The target is an ester cyclase from Miltoncostaea.

Target sequence: MTTTASDPRAVAAAQLEAFNDEDWDRFAELSHPGIVYTEAGTGRRIEGIEPYLEALREWKVALPDVRGDIRRALAEGGTVAEDVIWRGTQDGPLGTSGRDIAPTGRRIEVTATLWVTVRDGRVADVEHHLDVLTLLAQIGVLGDGEA

Starting binder: GGGFKEVDSLVAMLLNVLLNLKEQGKKELYLRLLEFVVEQYDDEEDFNYFLDNMKAFKKHKVEEYSHDPEKAKDVKEEVDEILKDLKELRKERQ

Predicted starting complex, target first:
Amino acid sequence: MTTTASDPRAVAAAQLEAFNDEDWDRFAELSHPGIVYTEAGTGRRIEGIEPYLEALREWKVALPDVRGDIRRALAEGGTVAEDVIWRGTQDGPLGTSGRDIAPTGRRIEVTATLWVTVRDGRVADVEHHLDVLTLLAQIGVLGDGEA
Amino acid sequence: GGGFKEVDSLVAMLLNVLLNLKEQGKKELYLRLLEFVVEQYDDEEDFNYFLDNMKAFKKHKVEEYSHDPEKAKDVKEEVDEILKDLKELRKERQ
């Protein structure tokens, strides 16, 4: 009665806090090795814990101080819905393949919804509905229009 | 598998937002983002880099809908229209 007794809401929240704290060992412990991550605003789909961690570290490169705050959450069975606010500053390059958006020093505050599936006490699936348009606007990609 | 590992992650992000703005009829924001792309990938080599990634992106999006030929056709046409718009905007600015 170990992992099957874990509260799915607590597991999902702990995984997000591990990201906030850059505790990648704990993030992996809270995750199924075959975890699937989808990011609706960017179209990304990532399968497996190692490529997922790589992508999360890229976000931390672009926004070294980024943290997600859970505003509210609901859980039913192994499914958790989290209303999250991402806050940070773009003090690093966005994009990692040599043609990136240079650090802007601009703050971001964007809302997201995370649909998290917990199985056997570990996160198996994360569906991330990130407001990418607002993110791009806040870092200045859209010019004067974001005012 | 993974996401778009053959595609620059920033390019994929910009293209997905362009597709969404186009589908939503957000014409002014669509044009502003096109302008950003032309500026960000300004010289010939940078622009060709964007176009090469765009071709790979299109291939992946079409494959994503391999089970639905109508959706595959639609996304292919939408990406091709973005390509046309980018080339026209770049030509206008030269």

Every structure and every effect on binding described here is computed, not measured.

Does L14F+N16L+Q40L strengthen binding to the target? No, predicted binding stays about the same. In the binder's first helix, F14 reaches the target's I101 and L136, where leucine only grazed L136. L16 lies against target G41 and T42, but it and L40, in the second helix, give up hydrogen bonds to the target backbone. Gains and losses may cancel. The starting design remains the reference, the best so far.

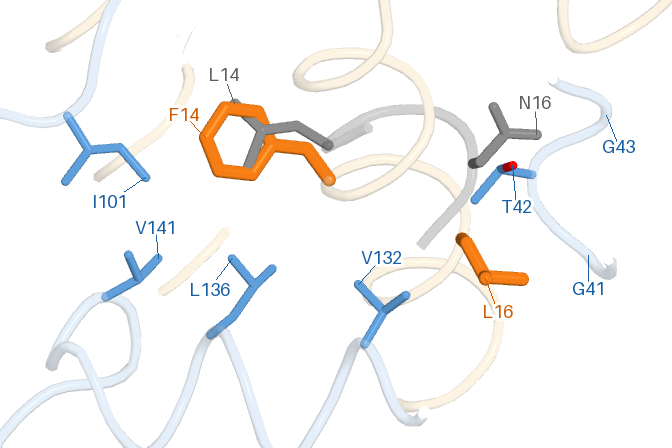
N16L and L14F near target G41, T42, I101 and L136, with old side chains gray, new ones orange and target residues blue. Throughout, dashed lines are the polar contacts of just the one model drawn; some don't hold up in repeat predictions, and the text doesn't count them.

Does G3Q+Y49H favour or disfavour binding? It strongly disfavours predicted binding and is dropped. The binder's G3, in its opening loop, shared a backbone hydrogen bond with target R45, and Y49, in its third helix, rested against target R99. Neither new residue keeps a steady contact, and either loss could matter.

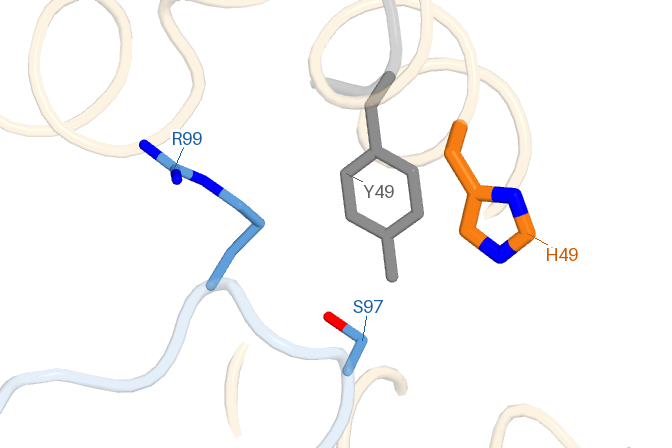
Y49H near target S97 and R99.

Would L14F+N20Q make a stronger or weaker binder? Stronger, by prediction, and it becomes the reference. The binder's F14 again spans target I101 and L136, a hydrophobic surface suited to a large ring. Further along that helix, Q20 brushes target L133, which binder V17 now also touches. Since F14 brought no net gain with its earlier companions, it cannot take sole credit.

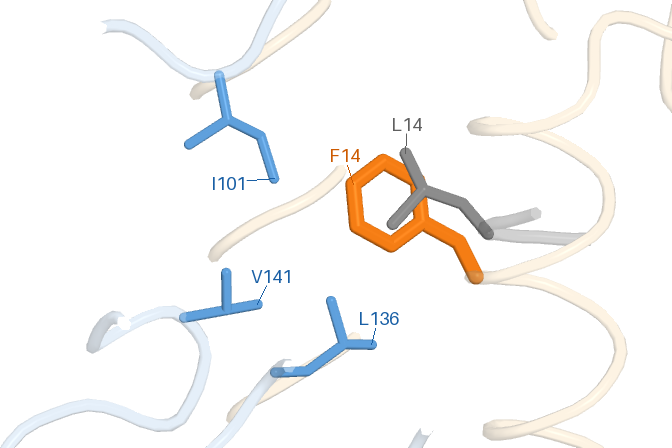
L14F beside target I101, L136 and V141.

Is the L10M+V17L+R32E variant worse at binding than the reference? Yes, it is predicted to be far worse. The binder's M10 keeps leucine's contacts with target G95 and I101, but L17 loses target V132 and F14 loses I101, so a larger residue at 17 may disturb the first helix's fit. In the second helix, E32 trades contact with target L142 for a hydrogen bond to the G143 backbone.

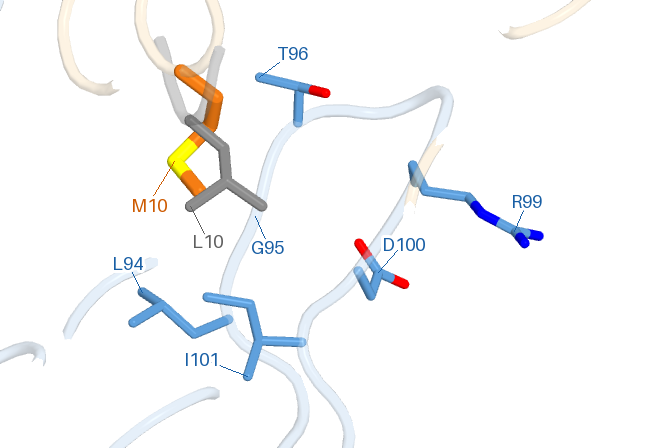
L10M near target G95, D100 and I101.

Does L10I+E45R strengthen binding? No, predicted binding gets weaker. The binder's I10 shifts from target I101 toward L94, while still touching G95. In the third helix, R45 puts a positive charge near the target's R99, where there was a negative one. Repulsion and altered packing are both plausible causes.

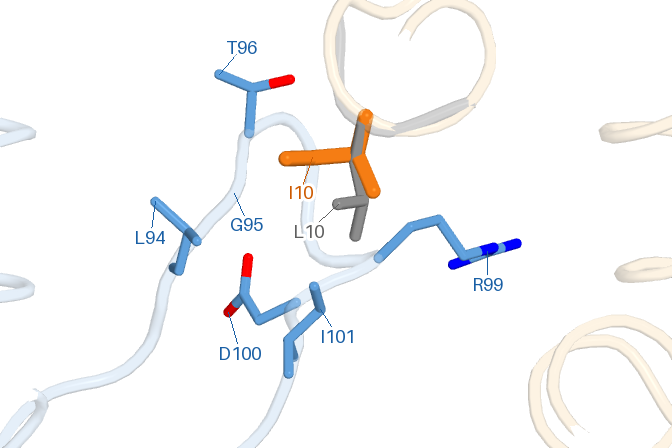
L10I near target L94, G95 and I101.

Does L33F+D46E favour or disfavour binding? It heavily disfavours it in the prediction, which yields no reliable bound arrangement. In the reference, binder L33 in the second helix meets target L142, and D46 in the third forms a salt bridge with target R99. Both replacements keep the chemistry but add size, suggesting that at least one site has little room.

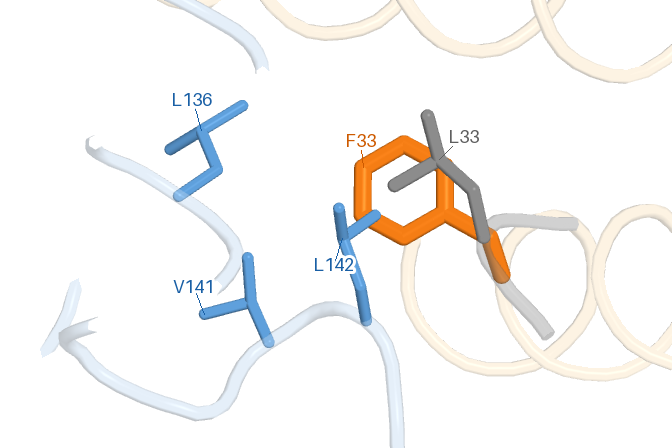
L33F with target L136, V141 and L142.

Would G3H+F4Y make a stronger or weaker binder? Neither; its predicted binding is comparable, and the reference stays. By now these positions in the binder's opening loop hold no steady target contact, with either the old or the new side chains.

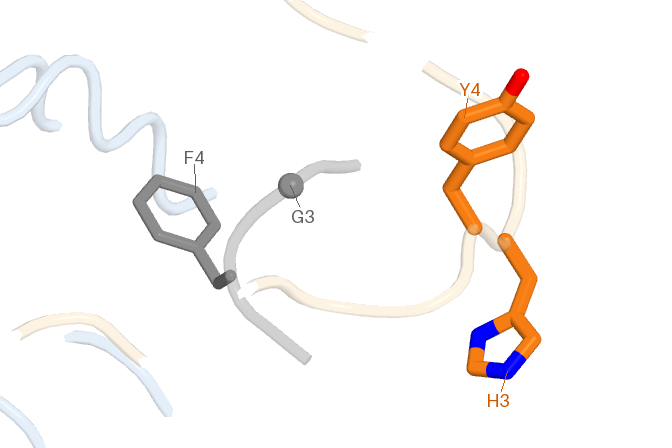
F4Y and G3H, with the old binder laid onto the new pose and no target residue close enough to draw.

Is L10W+R32N+L33F worse at binding than the reference? Yes, far worse in the model. The binder's W10 reaches target W59 and the L94 to T96 loop, and F33 adds target L136 and V141, while N32 only skims L142. But the binder shifts: its M13 leaves target L136, F14 leaves I101 and V17 leaves V132. Bulky rings may win local contacts at the expense of the overall fit.

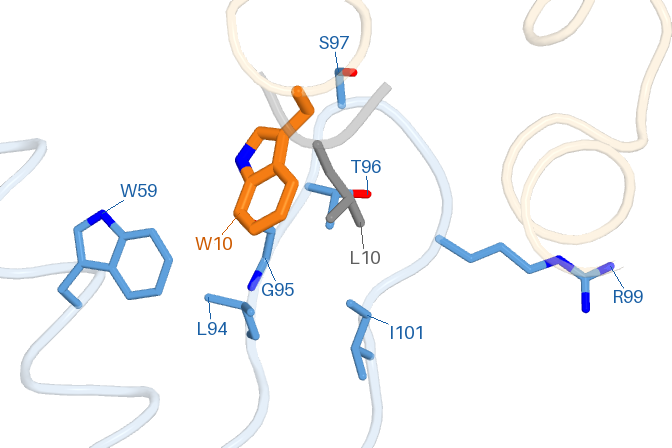
L10W among target W59, L94, G95 and T96.

Does N16L+Q40L+F57W strengthen binding? Yes, predicted binding improves, making this the reference. Binder L16 exchanges a hydrogen bond for nonpolar contact with target G41, T42 and V132, and L40 does likewise at target D100. In the third helix, W57 hydrogen-bonds to the target's T42 backbone, which phenylalanine's ring cannot do, and K61 bonds to the G41 backbone. Both leucines appeared earlier without net gain, so W57 may matter, though Q20 is now present too.

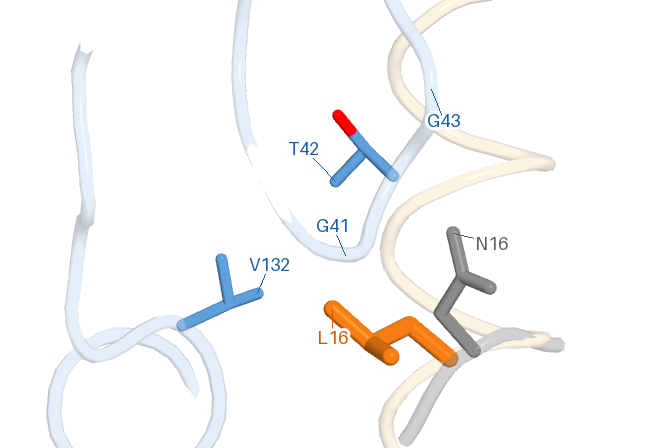
N16L beside target G41, T42 and V132.

Does F4D+L29F+H60Q favour or disfavour binding? It favours predicted binding, and all three replacements enter the reference. In the binder's second helix, F29 reaches E146 and A147 at the target's tail, where leucine merely grazed L142. In the third, Q60 makes a new hydrogen bond to the target's G43 backbone. D4 has no steady contact. The added contacts could explain the gain, but none is tested alone.

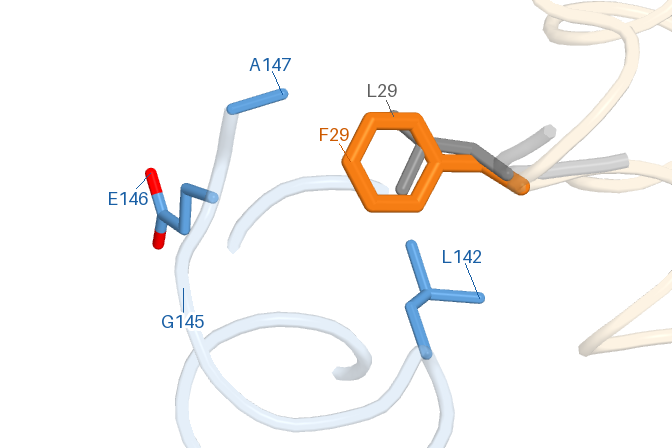
L29F near target L142, E146 and A147.

Would L16F+L21N+K61N make a stronger or weaker binder? Much weaker, the model predicts. Binder F16 touches the same residues as leucine did, but polar N21, in the same helix, largely abandons the target's hydrophobic L133 and L142. The shorter N61 loses the hydrogen bond to target G41, and F14 slips off I101. These losses probably add up.

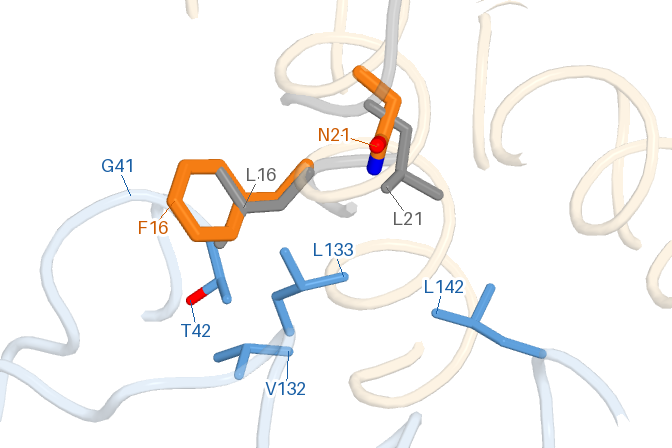
L16F and L21N near target T42, V132, L133 and L142.

Is G2L+S9P+V11I worse at binding than the reference? No, they are predicted to be comparable, so the reference stands. Binder positions 2 and 11 make no steady contact either way, and P9, early in the first helix, meets target R44 as serine did. A new salt bridge from binder E6 to R44 brings no net benefit.

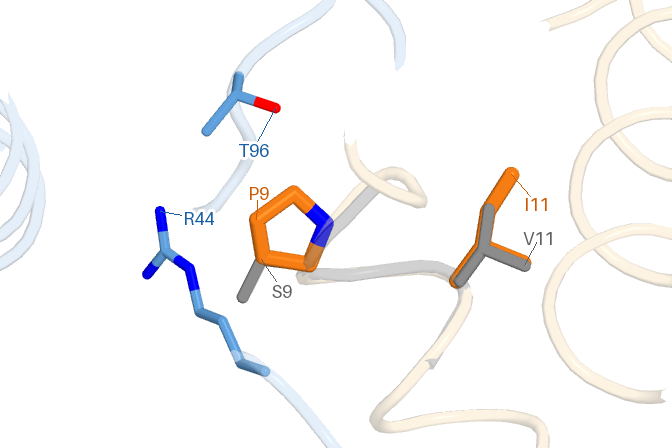
S9P and V11I near target R44 and T96.

Does F14A+V17L+D46M strengthen binding? No, predicted binding is far weaker, with no dependable placement on the target. Alanine removes the binder ring that covered target I101 and L136, leucine enlarges the side chain facing V132, L133 and L136, and uncharged methionine cannot keep the salt bridge to R99. Any of these could be responsible.

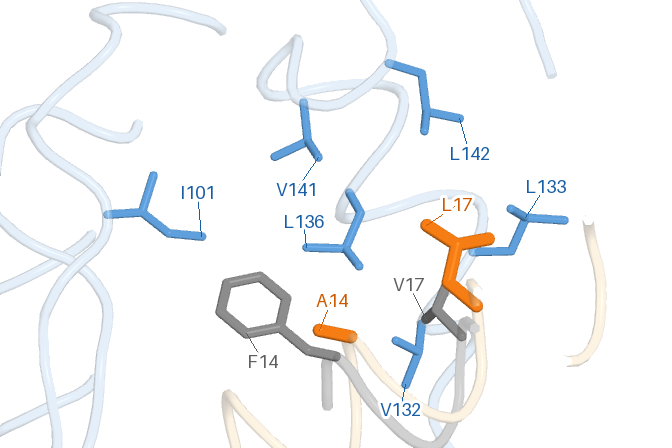
V17L and F14A with target I101, V132, L133 and L136.

Does A12I+L16E+Q20R, all in the binder's first helix, favour or disfavour binding? It sharply disfavours predicted binding. I12 extends from target T42 to G43 and R20 leans on target L133, but charged E16 loses target T42 and V132. Binder Q60 and K61 also lose their hydrogen bonds, perhaps because added bulk or charge disturbs the fit around the target's G41 to G43.

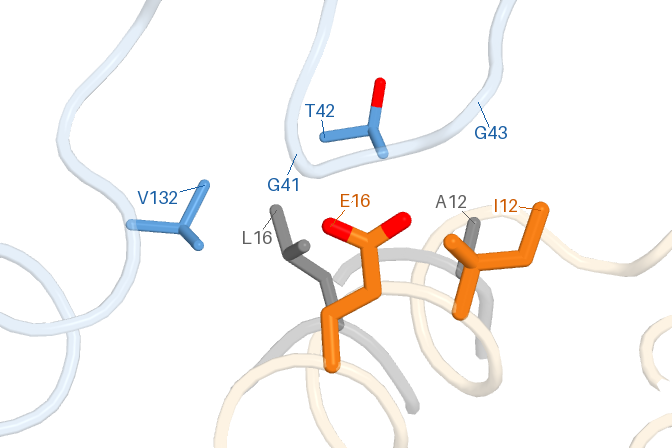
L16E and A12I near target G41, T42, G43 and V132.

Would F29E+E78N make a stronger or weaker binder? Neither; predicted binding is much as before, and the reference stays. Binder E29 lets go of target E146 and A147, while position 78, in the fourth helix, has no steady contact either way. The ring's contact with the tail thus looks dispensable, hinting that Q60 or D4 mattered more in the earlier gain.

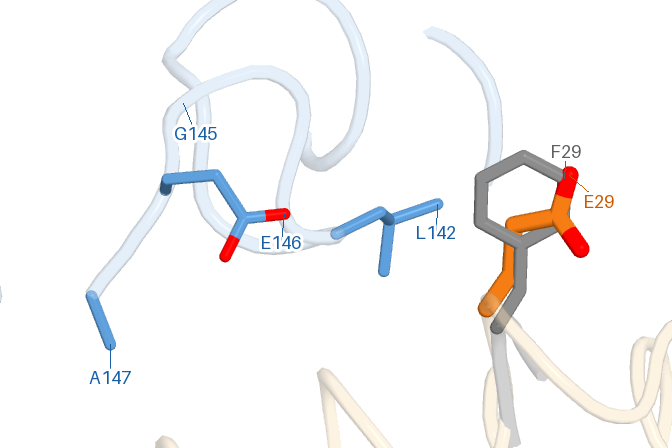
F29E near target L142, E146 and A147.

Is S9Y+A12S+R32Y worse at binding than the reference? No, the two are comparable in the prediction, and the reference is kept. Binder Y9 hydrogen-bonds to target E39 and spreads over T42, R44 and W59, while S12 still touches T42. Y32 covers target V141 to G143 but gives up arginine's hydrogen bond to the L142 backbone. The contacts do not explain why broader coverage brings no gain.

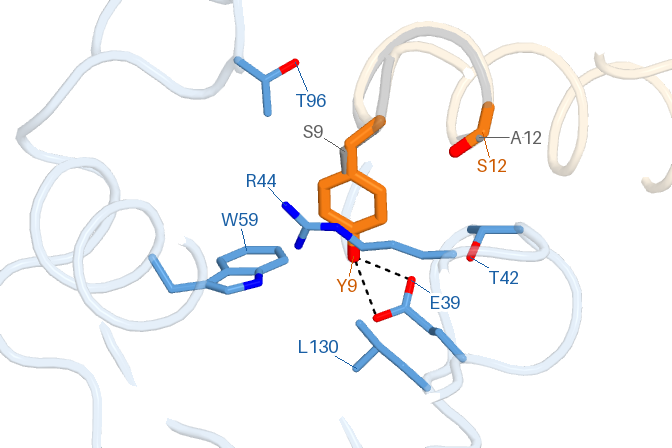
S9Y and A12S near target E39, T42, R44 and W59.

Does K59E+S66K strengthen binding? No, predicted binding is about the same, and the reference is unchanged. Binder positions 59, in the third helix, and 66, in the following loop, have no steady target contact before or after, which probably explains why their charge matters little.

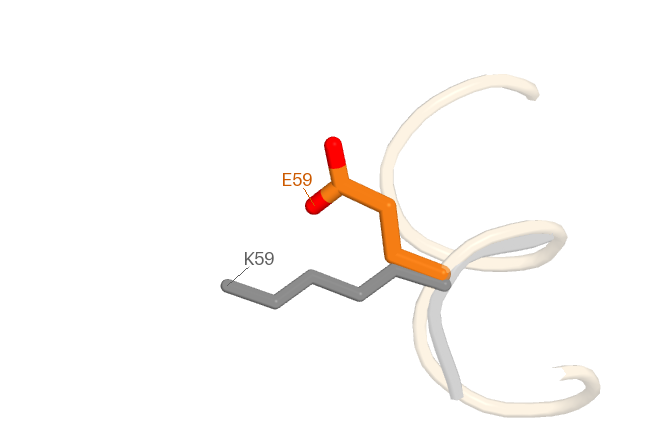
K59E, with no target residue close enough to draw.

Does F36L+Y49L+E64Y favour or disfavour binding? It disfavours predicted binding. In the binder's second helix, L36 keeps target V141 but no longer reaches I101. In the third, L49 still touches target R99 but has no aromatic face to offer its positive charge, and Y64 makes no steady contact. Losing either ring may be the cost.

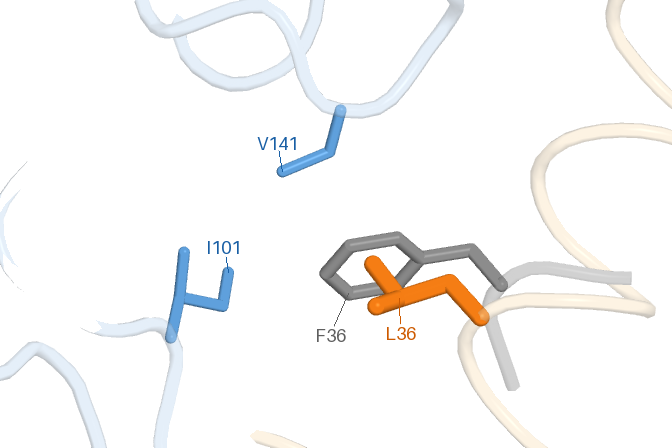
F36L beside target I101 and V141.

The best design overall is the reference reached with F4D+L29F+H60Q, which also carries L14F+N20Q and N16L+Q40L+F57W. It is predicted to bind far better than the start, with a confidently modelled interface.

Final binder: GGGDKEVDSLVAMFLLVLLQLKEQGKKEFYLRLLEFVVELYDDEEDFNYFLDNMKAWKKQKVEEYSHDPEKAKDVKEEVDEILKDLKELRKERQ

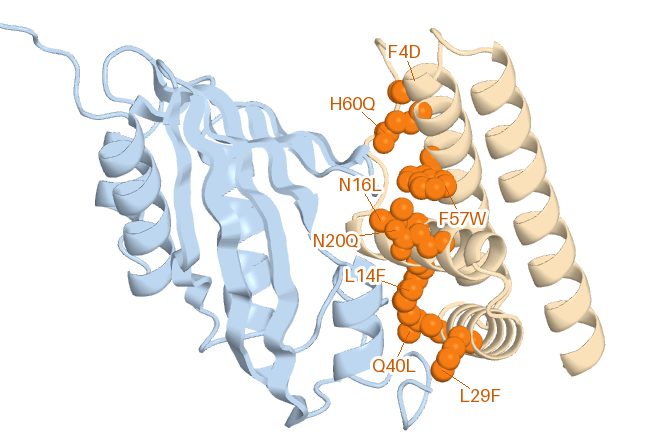
The final complex, with the target pale blue, the binder pale orange and side chains that differ from the start as orange spheres.

Because replacements came in groups, the preferences of single positions are inferred. The predictions favour a close hydrophobic fit over the target's I101, V132, L133, L136, V141 and L142. The binder supplies it with aromatic rings at 14 and 36, leucines at 10, 16, 21 and 33, methionine at 13 and a compact valine at 17.

Around that core, they favour a short acidic side chain at binder position 46 and a tyrosine at 49, both facing target R99. They also favour hydrogen-bond donors at 57, 60 and 61 for the target's G41 to G43 backbone.

The predictions disfavour variants with extra bulk at binder positions 10, 17 or 33, a charge at 16, a polar residue at 21, or a positive charge at 45 beside target R99. Changes to the binder's outlying positions, and extra contacts at the rim, tend to make little predicted difference.